Researcher: The target is a bacterial NIPSNAP domain-containing protein, possibly just one domain of it: MENKVQEILIYKLKENTGHEFHKIMTEESVPLHKRKGLKIIYCAKSLHDVDSYCLIREFDSLEQLERSQEKFYSDDDWVNGPREKIVSLIVSSSRFISKKGFMS

The starting design is a 65-residue minibinder: MSAAELVLSEFPNVTPEIRKAAREAVALWFIAGASPEAVLRLLERRLGSPETARRILDAIERNFQ

The predicted pose of the binder on its target:
């Protein structure tokens, strides 16, 4: 029985910045997540709106999510790397946390 | 103007410590979809002042909620 959780983030981006945002995600954020041991399941522009972006990450538990994100977002490689570029493009965000495999 | 500088523009005297904490709080708000409670806790840890932390969170909420 899996106790893993998936975090789903939906970003609304500034008008006509979806390609730029995706480039930053694929070239900087995703590689940094991998180097720091965080698992990204999915990240892409919405098919219906290039300025709507989905990021899904996976964690072993809600507790592990909290610990690893606290460590990641305070890491100098994040702070001095893609953080400001990413923040500058986001208009708003929504987060939903679900059990893995909920939809079968 | 960045979202953090918009928040900081409401304050007459911004120390480097306050600027750094506000930038981190704003980033958490937008990138992680953090709750107001989580943002407040971060600010309290960084600044050691519940009053200053609340003022910054209130400014974030006024500008972006």
């Amino acid at each position: 029985m899996e106790n893993k959780v998936q975090e789903i983030l939906i970003y609304k981006l500034k008008e006509n910045t979806g390609h730029e945002f995706h480039k930053i995600m694929t070239e900087e954020s995703v590689p940094l997540h991998k180097r720091k041991g965080l698992k990204i399941i999915y990240c892409a522009k919405s098919l219906h709106d290039v300025d709507s972006y989905c990021l899904i990450r996976e964690f072993d538990s809600l507790e592990q999510l909290e610990r690893s994100q606290e460590k990641f977002y305070s890491d100098d490689d994040w702070v001095n790397g893609p953080r400001e570029k990413i923040v500058s493009l986001i208009v708003s965000s929504s987060r939903f946390i679900s059990k893995k495999g909920f939809m079968s | 103007m960045s979202a953090a500088e918009l928040v900081l523009s409401e304050f007459p005297n911004v120390t480097p410590e306050i600027r750094k904490a506000a930038r981190e709080a704003v980033a958490l708000w937008f990138i992680a979809g953090a709750s107001p409670e989580a943002v407040l806790r971060l600010l309290e840890r960084r600044l050691g002042s519940p009053e200053t932390a609340r003022r910054i969170l209130d400014a974030i909420e006024r500008n972006f909620q």

What does the site look like?

Modeller: The binder's second helix lies against the target's helices and strands. Binder Ala27 rests on target Arg83, Leu28 and Ala32 on Tyr73, Phe30 on Ile90 and Val91, and Ile31 on Tyr73, Trp78, Ile86 and Val87. The backbones of binder residues 30, 31 and 32 hydrogen-bond to target Ser93, Tyr11 and Arg95, respectively. From the third helix, binder Arg45 forms a salt bridge with target Glu70. All structures and binding changes here are computed predictions, not laboratory measurements.

Researcher: The first round is E61R, in the binder's fourth helix, where Glu61 has no steady target contact.

Modeller: It is predicted to be beneficial and enters the parent sequence. Arg61 makes no steady contact either, so the contacts don't explain the gain.

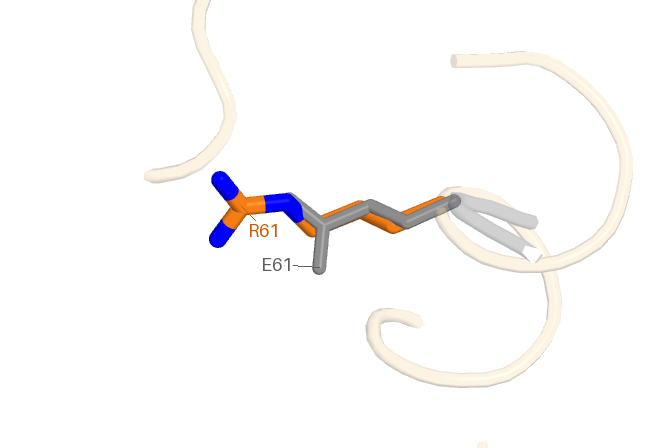
E61R, with no target residue near enough to draw; close-ups show old side chains in gray, new ones in orange and target residues in blue. Each close-up shows one of several predicted models, with close polar atoms joined by dashes; the text goes by what most predictions agree on, which may be fewer bonds.

Researcher: Next come V26D, F30L and R45K. Val26 grazes target Val87, Phe30 lies on Ile90 and Val91, and Arg45 pairs with Glu70.

Modeller: Predicted affinity is much lower. Asp26 pairs with target Arg83 and Lys45 keeps the Glu70 bridge, but Leu30 trades Val91 for Val87, and binder Leu28 and Ala32 leave Tyr73. The extra salt bridge apparently cannot offset the disturbed packing.

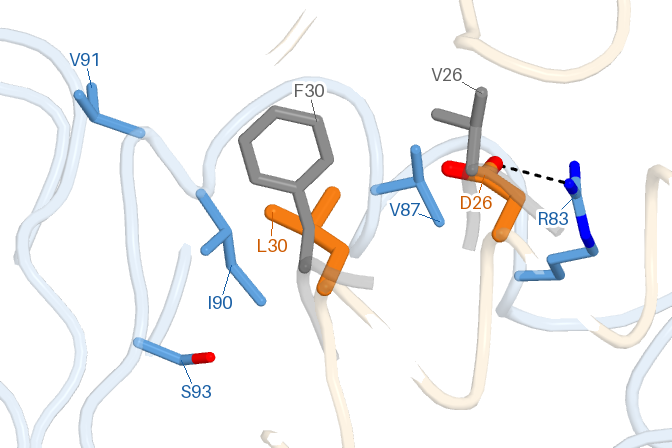
F30L and V26D with target Arg83, Val87, Ile90, Val91 and Ser93.

Researcher: What about F30M, R45L and R46M? Phe30 and Arg45 have those same partners, and Arg46 brushes target Ser74.

Modeller: They are predicted to be very damaging, leaving no reliable binding pose. Losing both an aromatic ring and a salt bridge may be responsible.

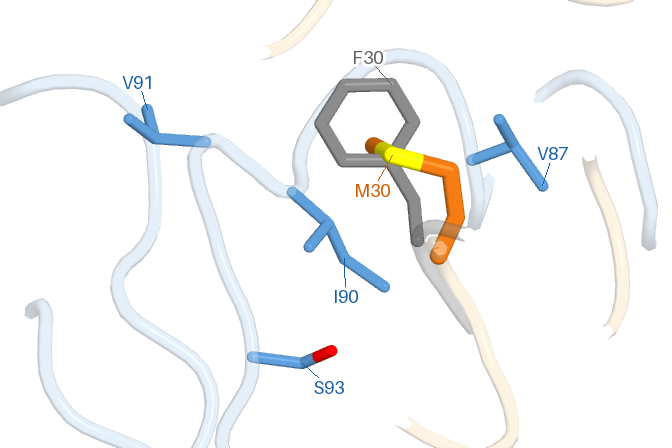
F30M with target Val87, Ile90, Val91 and Ser93.

Researcher: G33Q changes the loop after the second helix, where Gly33 lightly touches target Leu9, Ser93 and Arg95.

Modeller: The modelled interface deteriorates sharply, although Gln33 lies against target Ser94 and Arg95 and hydrogen-bonds to the latter's backbone. Perhaps this turn needs a backbone shape that glycine adopts most easily.

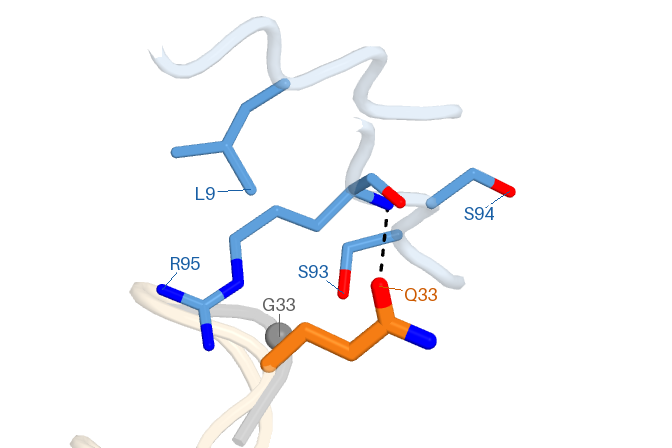
G33Q with target Leu9, Ser93, Ser94 and Arg95.

Researcher: Now L6R, A27G, I31A and S35P. Ala27 rests on target Arg83, and Ile31 on Tyr73, Trp78, Ile86 and Val87. Leu6 and Ser35 have no steady partners.

Modeller: The set is predicted to be advantageous, and all four join the parent sequence. Ala31 keeps target Tyr73, Trp78 and the Tyr11 hydrogen bond. Gly27 grazes Val87, Pro35 grazes Arg95, and Arg6 stays clear. Binder Phe30 gains target Val87, while Ala32 loses its bond to Arg95. Smaller side chains may let the helix settle better, though no mutation can be credited alone.

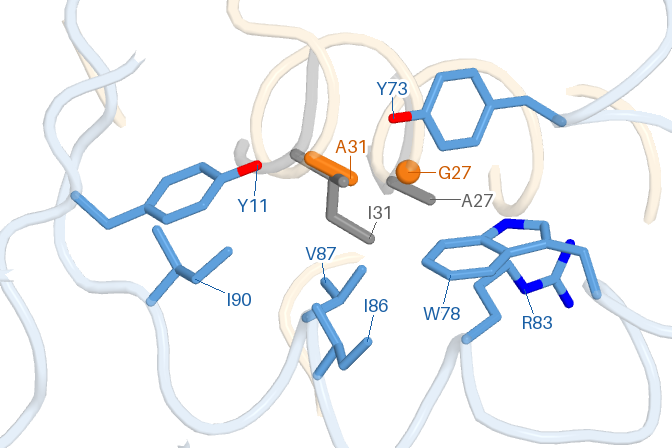
I31A and A27G with target Tyr11, Tyr73, Trp78, Arg83 and Val87.

Researcher: And G27A, F30L, A31S and P35N? Gly27, Ala31 and Pro35 sit as you describe, with Phe30 on target Val87, Ile90 and Val91.

Modeller: Together they are predicted to be very harmful, and the binder has no dependable placement. A polar serine among aromatic rings and a smaller residue at 30 are both plausible causes.

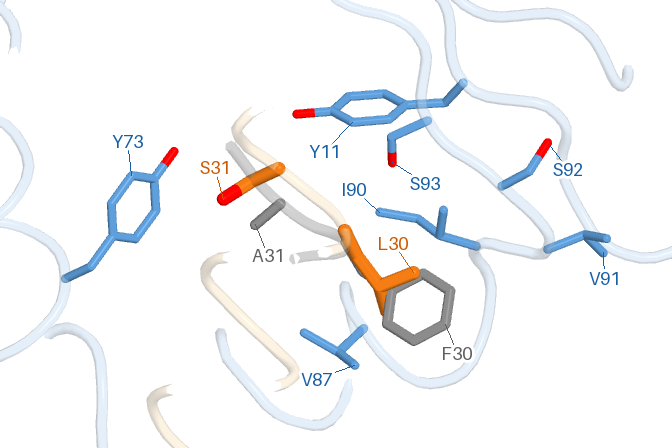
A31S and F30L, overlaid on the parent's pose, with target Tyr11, Tyr73, Val87 and Ile90.

Researcher: Take L28M, A31L and R41W. Leu28 touches target Tyr73, Ala31 touches Tyr73 and Trp78, and Arg41, in the third helix, skims Glu66.

Modeller: Predicted affinity falls steeply, with no trustworthy pose. Leucine may crowd position 31, but the starting design accommodates isoleucine there, so the other mutations could matter as much.

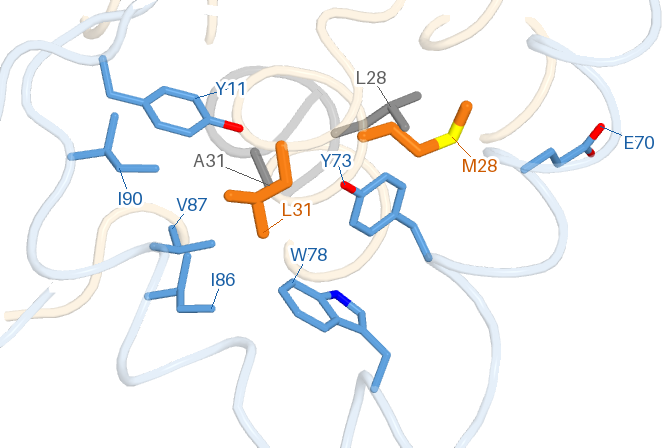
A31L and L28M with target Tyr11, Glu70, Tyr73 and Trp78.

Researcher: Then S2R, R23K, A31D and P35K. Ser2, Arg23 and Pro35 just reach target Glu84, Arg83 and Arg95, respectively, and Ala31 sits against Tyr73 and Trp78.

Modeller: This round is predicted to be strongly deleterious and yields no convincing complex. Asp31 is a likely suspect, since burying a charge among aromatic rings is costly.

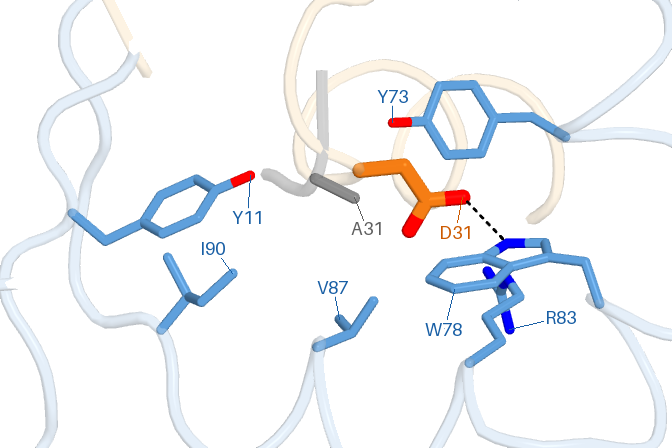
A31D with target Tyr11, Tyr73, Trp78 and Val87.

Researcher: How does A38I fare? Ala38, in the third helix, has no steady target contact.

Modeller: It is predicted to be very damaging, and the pose becomes uncertain. The contacts offer no explanation, though a branched side chain might disturb the binder's own helix packing.

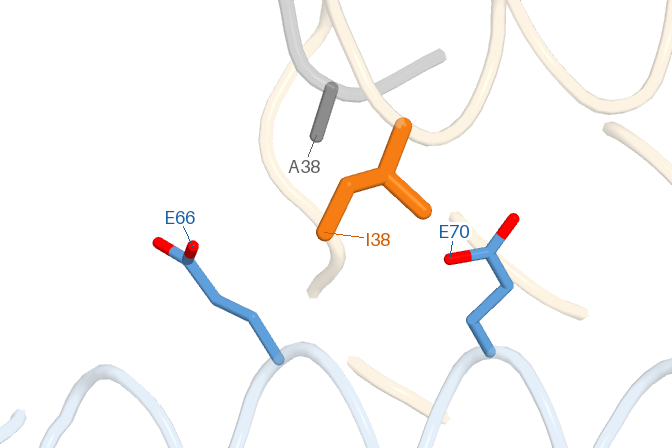
A38I with target Glu66 and Glu70.

Researcher: Consider L28V, A32I and R46K. Leu28 and Ala32 both lean on target Tyr73, and Arg46 brushes Glu70 and Ser74.

Modeller: The modelled interface deteriorates greatly. Val28 and Ile32 still meet target Tyr73, but the binder shifts, Ala31 loses Trp78, and Lys46 has no steady partner. Branching close to the backbone may keep the helix from seating properly.

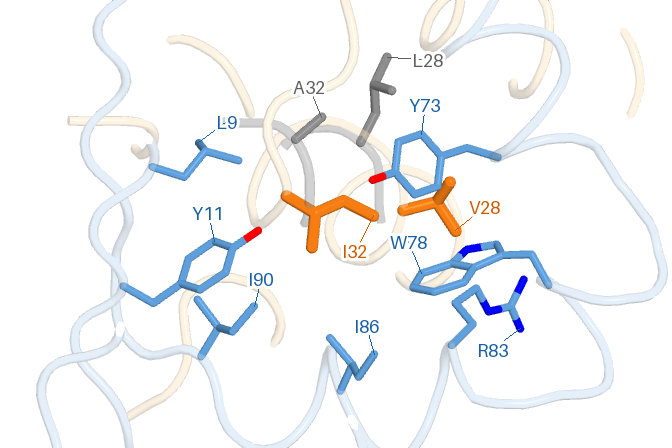
A32I and L28V with target Leu9, Tyr11, Tyr73 and Trp78.

Researcher: What of L28V, A31W, G33I and P35D? Leu28 and Ala31 share target Tyr73, Ala31 also meets Trp78, and Gly33 and Pro35 skim Arg95.

Modeller: Predicted affinity is far lower, and no pose is credible. Tryptophan and isoleucine probably add too much bulk where the binder's backbone runs close to the target.

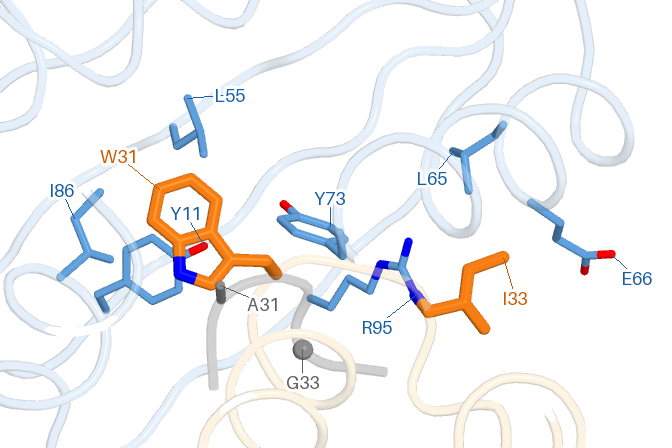
A31W and G33I with target Tyr11, Glu66, Tyr73 and Arg95.

Researcher: R41H replaces an arginine that only grazes target Glu66.

Modeller: It is predicted to be highly deleterious, with no reliable pose. So faint a contact hardly explains that. Arginine's positive charge may suit the target's acidic Glu66 and Glu70, whereas histidine is mostly uncharged.

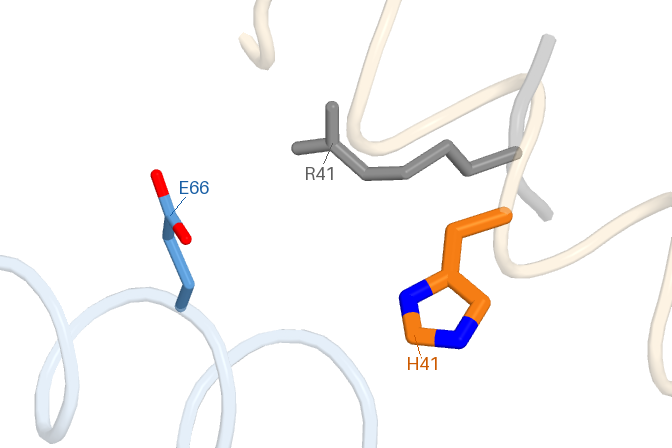
R41H with target Glu66.

Researcher: Next are W29F, F30M, R41F and R45A. Trp29 brushes target Ser93, Phe30 covers Val87, Ile90 and Val91, Arg41 skims Glu66, and Arg45 pairs with Glu70.

Modeller: The combination is predicted to be very harmful, and the binder finds no clear position. It removes the ring at 30 and two positive charges facing glutamates, any of which could contribute.

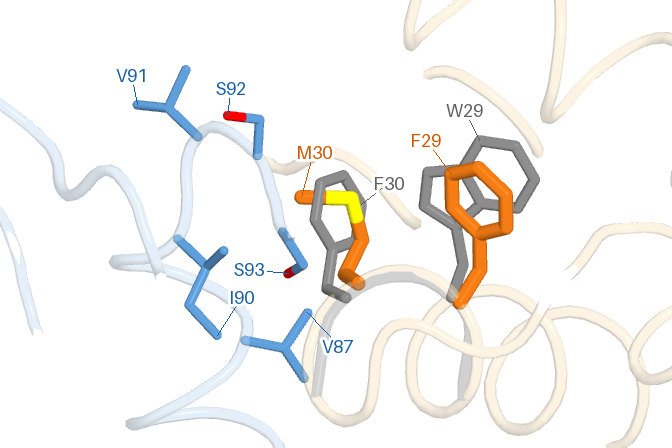
F30M and W29F, overlaid on the parent's pose, with target Val87, Ile90, Val91 and Ser93.

Researcher: And E24T, A32V and R41A? Glu24 rests on target Ser74, Ala32 on Tyr73, and Arg41 skims Glu66.

Modeller: Predicted affinity is much lower. Thr24 keeps target Ser74, and Val32 adds packing and a backbone hydrogen bond with Arg95. However, Ala41 has no steady partner and binder Ala31 loses Trp78. As with isoleucine, extra bulk at 32 may lift its neighbour away.

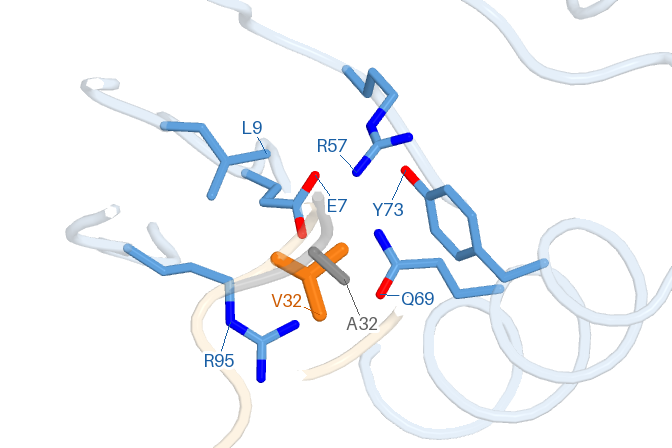
A32V with target Leu9, Gln69, Tyr73 and Arg95.

Researcher: Now E24K, F30Y and R46E. Glu24 meets target Ser74, Phe30 covers Val87, Ile90 and Val91, and Arg46 brushes Glu70 and Ser74.

Modeller: The modelled interface deteriorates markedly. Lys24 keeps target Ser74, but Tyr30 packs only against Val87, and Glu46 has no steady contact. The hydroxyl may fit the hydrophobic patch poorly, and target Glu70 may repel Glu46.

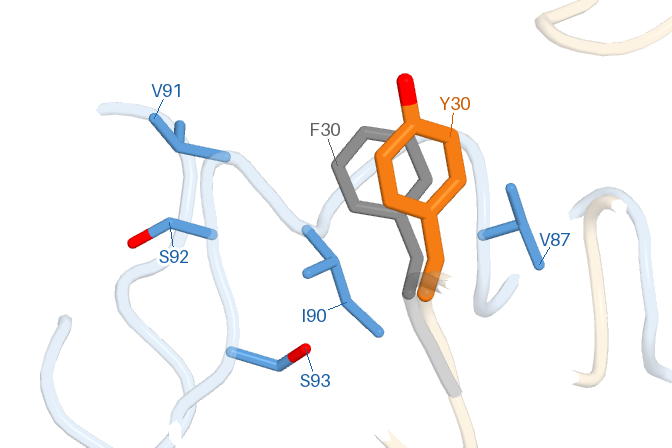
F30Y with target Val87, Ile90, Val91 and Ser93.

Researcher: What about the loop mutations P12E, V14P and A34K? Pro12 and Val14 have no steady partners, and Ala34 just reaches target Arg95.

Modeller: They are predicted to be helpful, and the parent sequence takes all three. Lys34 forms a salt bridge with target Glu66 and a hydrogen bond with Gln69, despite the like charge of Arg95 nearby. Binder Ala32 regains its bond to Arg95, while Ala31 leaves Tyr73. Glu12 and Pro14 stay clear of the target, making lysine the likeliest contributor, although it is not isolated.

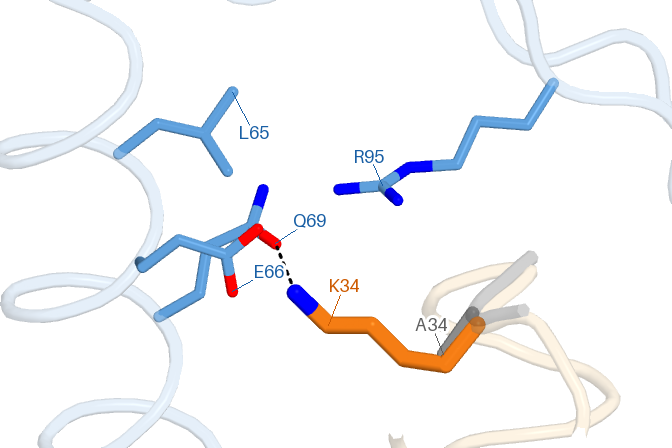
A34K with target Leu65, Glu66, Gln69 and Arg95.

Researcher: Then I18Q, F30L, K34A and S49D. Phe30 covers its usual patch, Lys34 holds target Glu66 and Gln69, and Ile18 and Ser49 lack steady contacts.

Modeller: These are predicted to be very damaging. Ala34 merely grazes target Arg95, and Leu30 packs against Ile90 alone. New backbone hydrogen bonds from binder Trp29 and Gly33 apparently cannot replace the lost side-chain contacts and Ala32's bond.

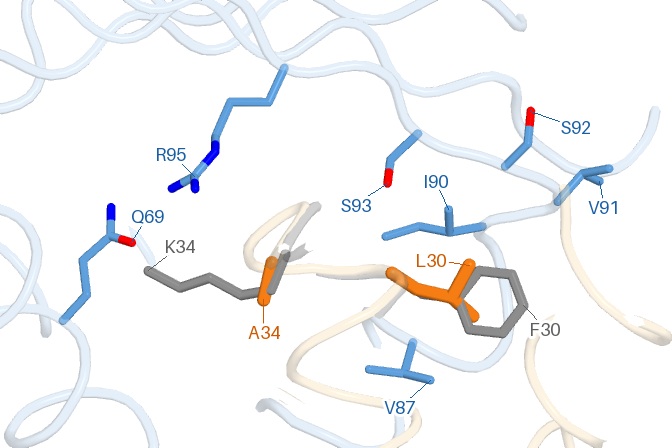
F30L and K34A with target Gln69, Val87, Ile90, Val91 and Arg95.

Researcher: How about E24D, L28M and A32Q? Glu24 now lightly touches target Tyr73, Ser74 and Arg83, while Leu28 and Ala32 lean on Tyr73.

Modeller: Predicted affinity drops a long way. Asp24 pairs with target Arg83 and Gln32 keeps alanine's contacts, but Met28 leaves Tyr73 and binder Lys34 loses Glu66. Again, a bridge to Arg83 seems a poor exchange.

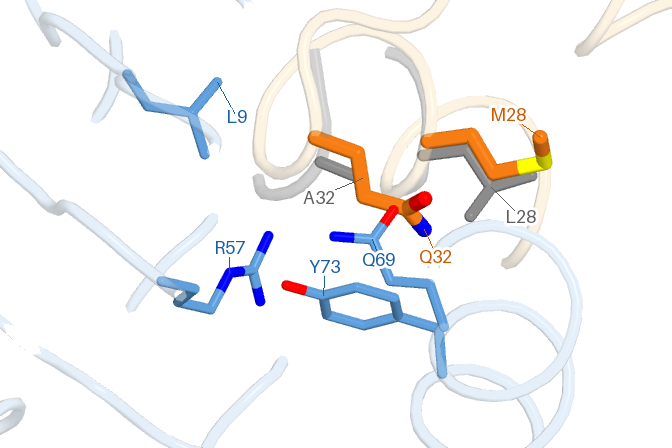
A32Q and L28M with target Leu9, Arg57, Gln69 and Tyr73.

Researcher: And A32L, K34R and R45N? Ala32 meets target Tyr73 and Arg95, Lys34 holds Glu66 and Gln69, and Arg45 pairs with Glu70.

Modeller: The round is predicted to be strongly deleterious. Leu32 adds target Gln69, but binder Ala31 loses Trp78. Arg34 bonds to the backbone of target Ser93 instead of Glu66, and Asn45 has no steady partner. Losing both salt bridges probably compounds the crowding at 32.

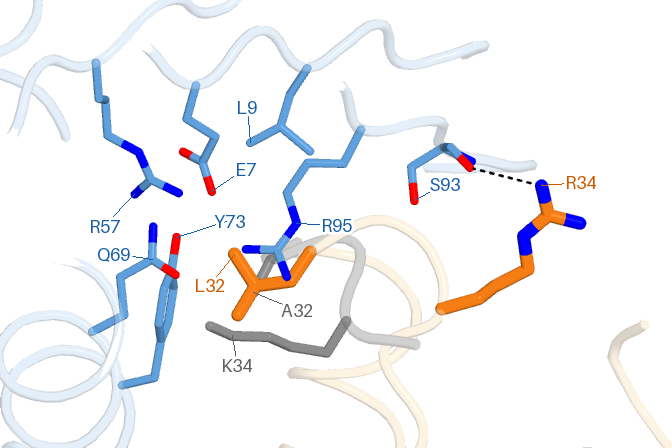
A32L and K34R with target Gln69, Tyr73, Ser93 and Arg95.

Researcher: Which design comes out best overall?

Modeller: The parent sequence carrying L6R, P12E, V14P, A27G, I31A, A34K, S35P and E61R. Its modelled interface is confident, and its predicted affinity is far higher than the starting design's: MSAAERVLSEFENPTPEIRKAAREAVGLWFAAGKPPEAVLRLLERRLGSPETARRILDAIRRNFQ

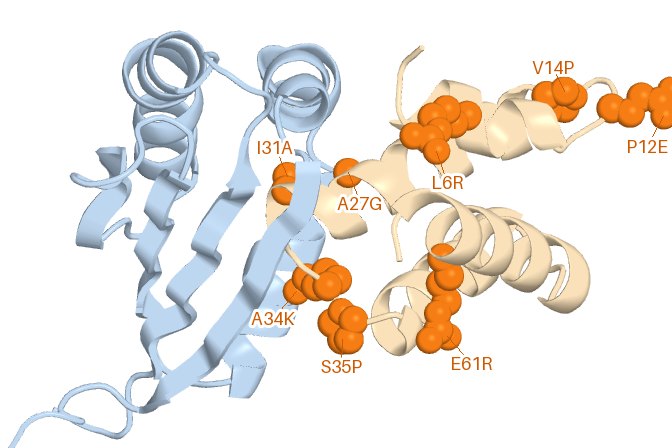
The final complex, with the target pale blue, the binder pale orange and side chains that differ from the start as orange spheres.

Researcher: So what does this target want from a binder?

Modeller: The predictions favor a close-fitting hydrophobic helix. Binder position 30 suits phenylalanine, covering target Val87, Ile90 and Val91, and position 28 suits leucine against Tyr73. Alanines at 31 and 32 meet Trp78 and Tyr73, while the backbone from 30 to 32 hydrogen-bonds to Ser93, Tyr11 and Arg95. Alongside, the predictions favor positive charges facing the target's glutamates: Lys34 for Glu66 and Arg45 for Glu70.

They disfavor replacing binder Phe30, enlarging Ala32, or putting polar or very bulky residues at 31, though that evidence comes from combined mutations. G33Q, A38I and R41H are each predicted to be harmful alone, so even residues with little target contact deserve care. Avoid trading the central packing for extra contacts at the edge, such as a salt bridge to target Arg83.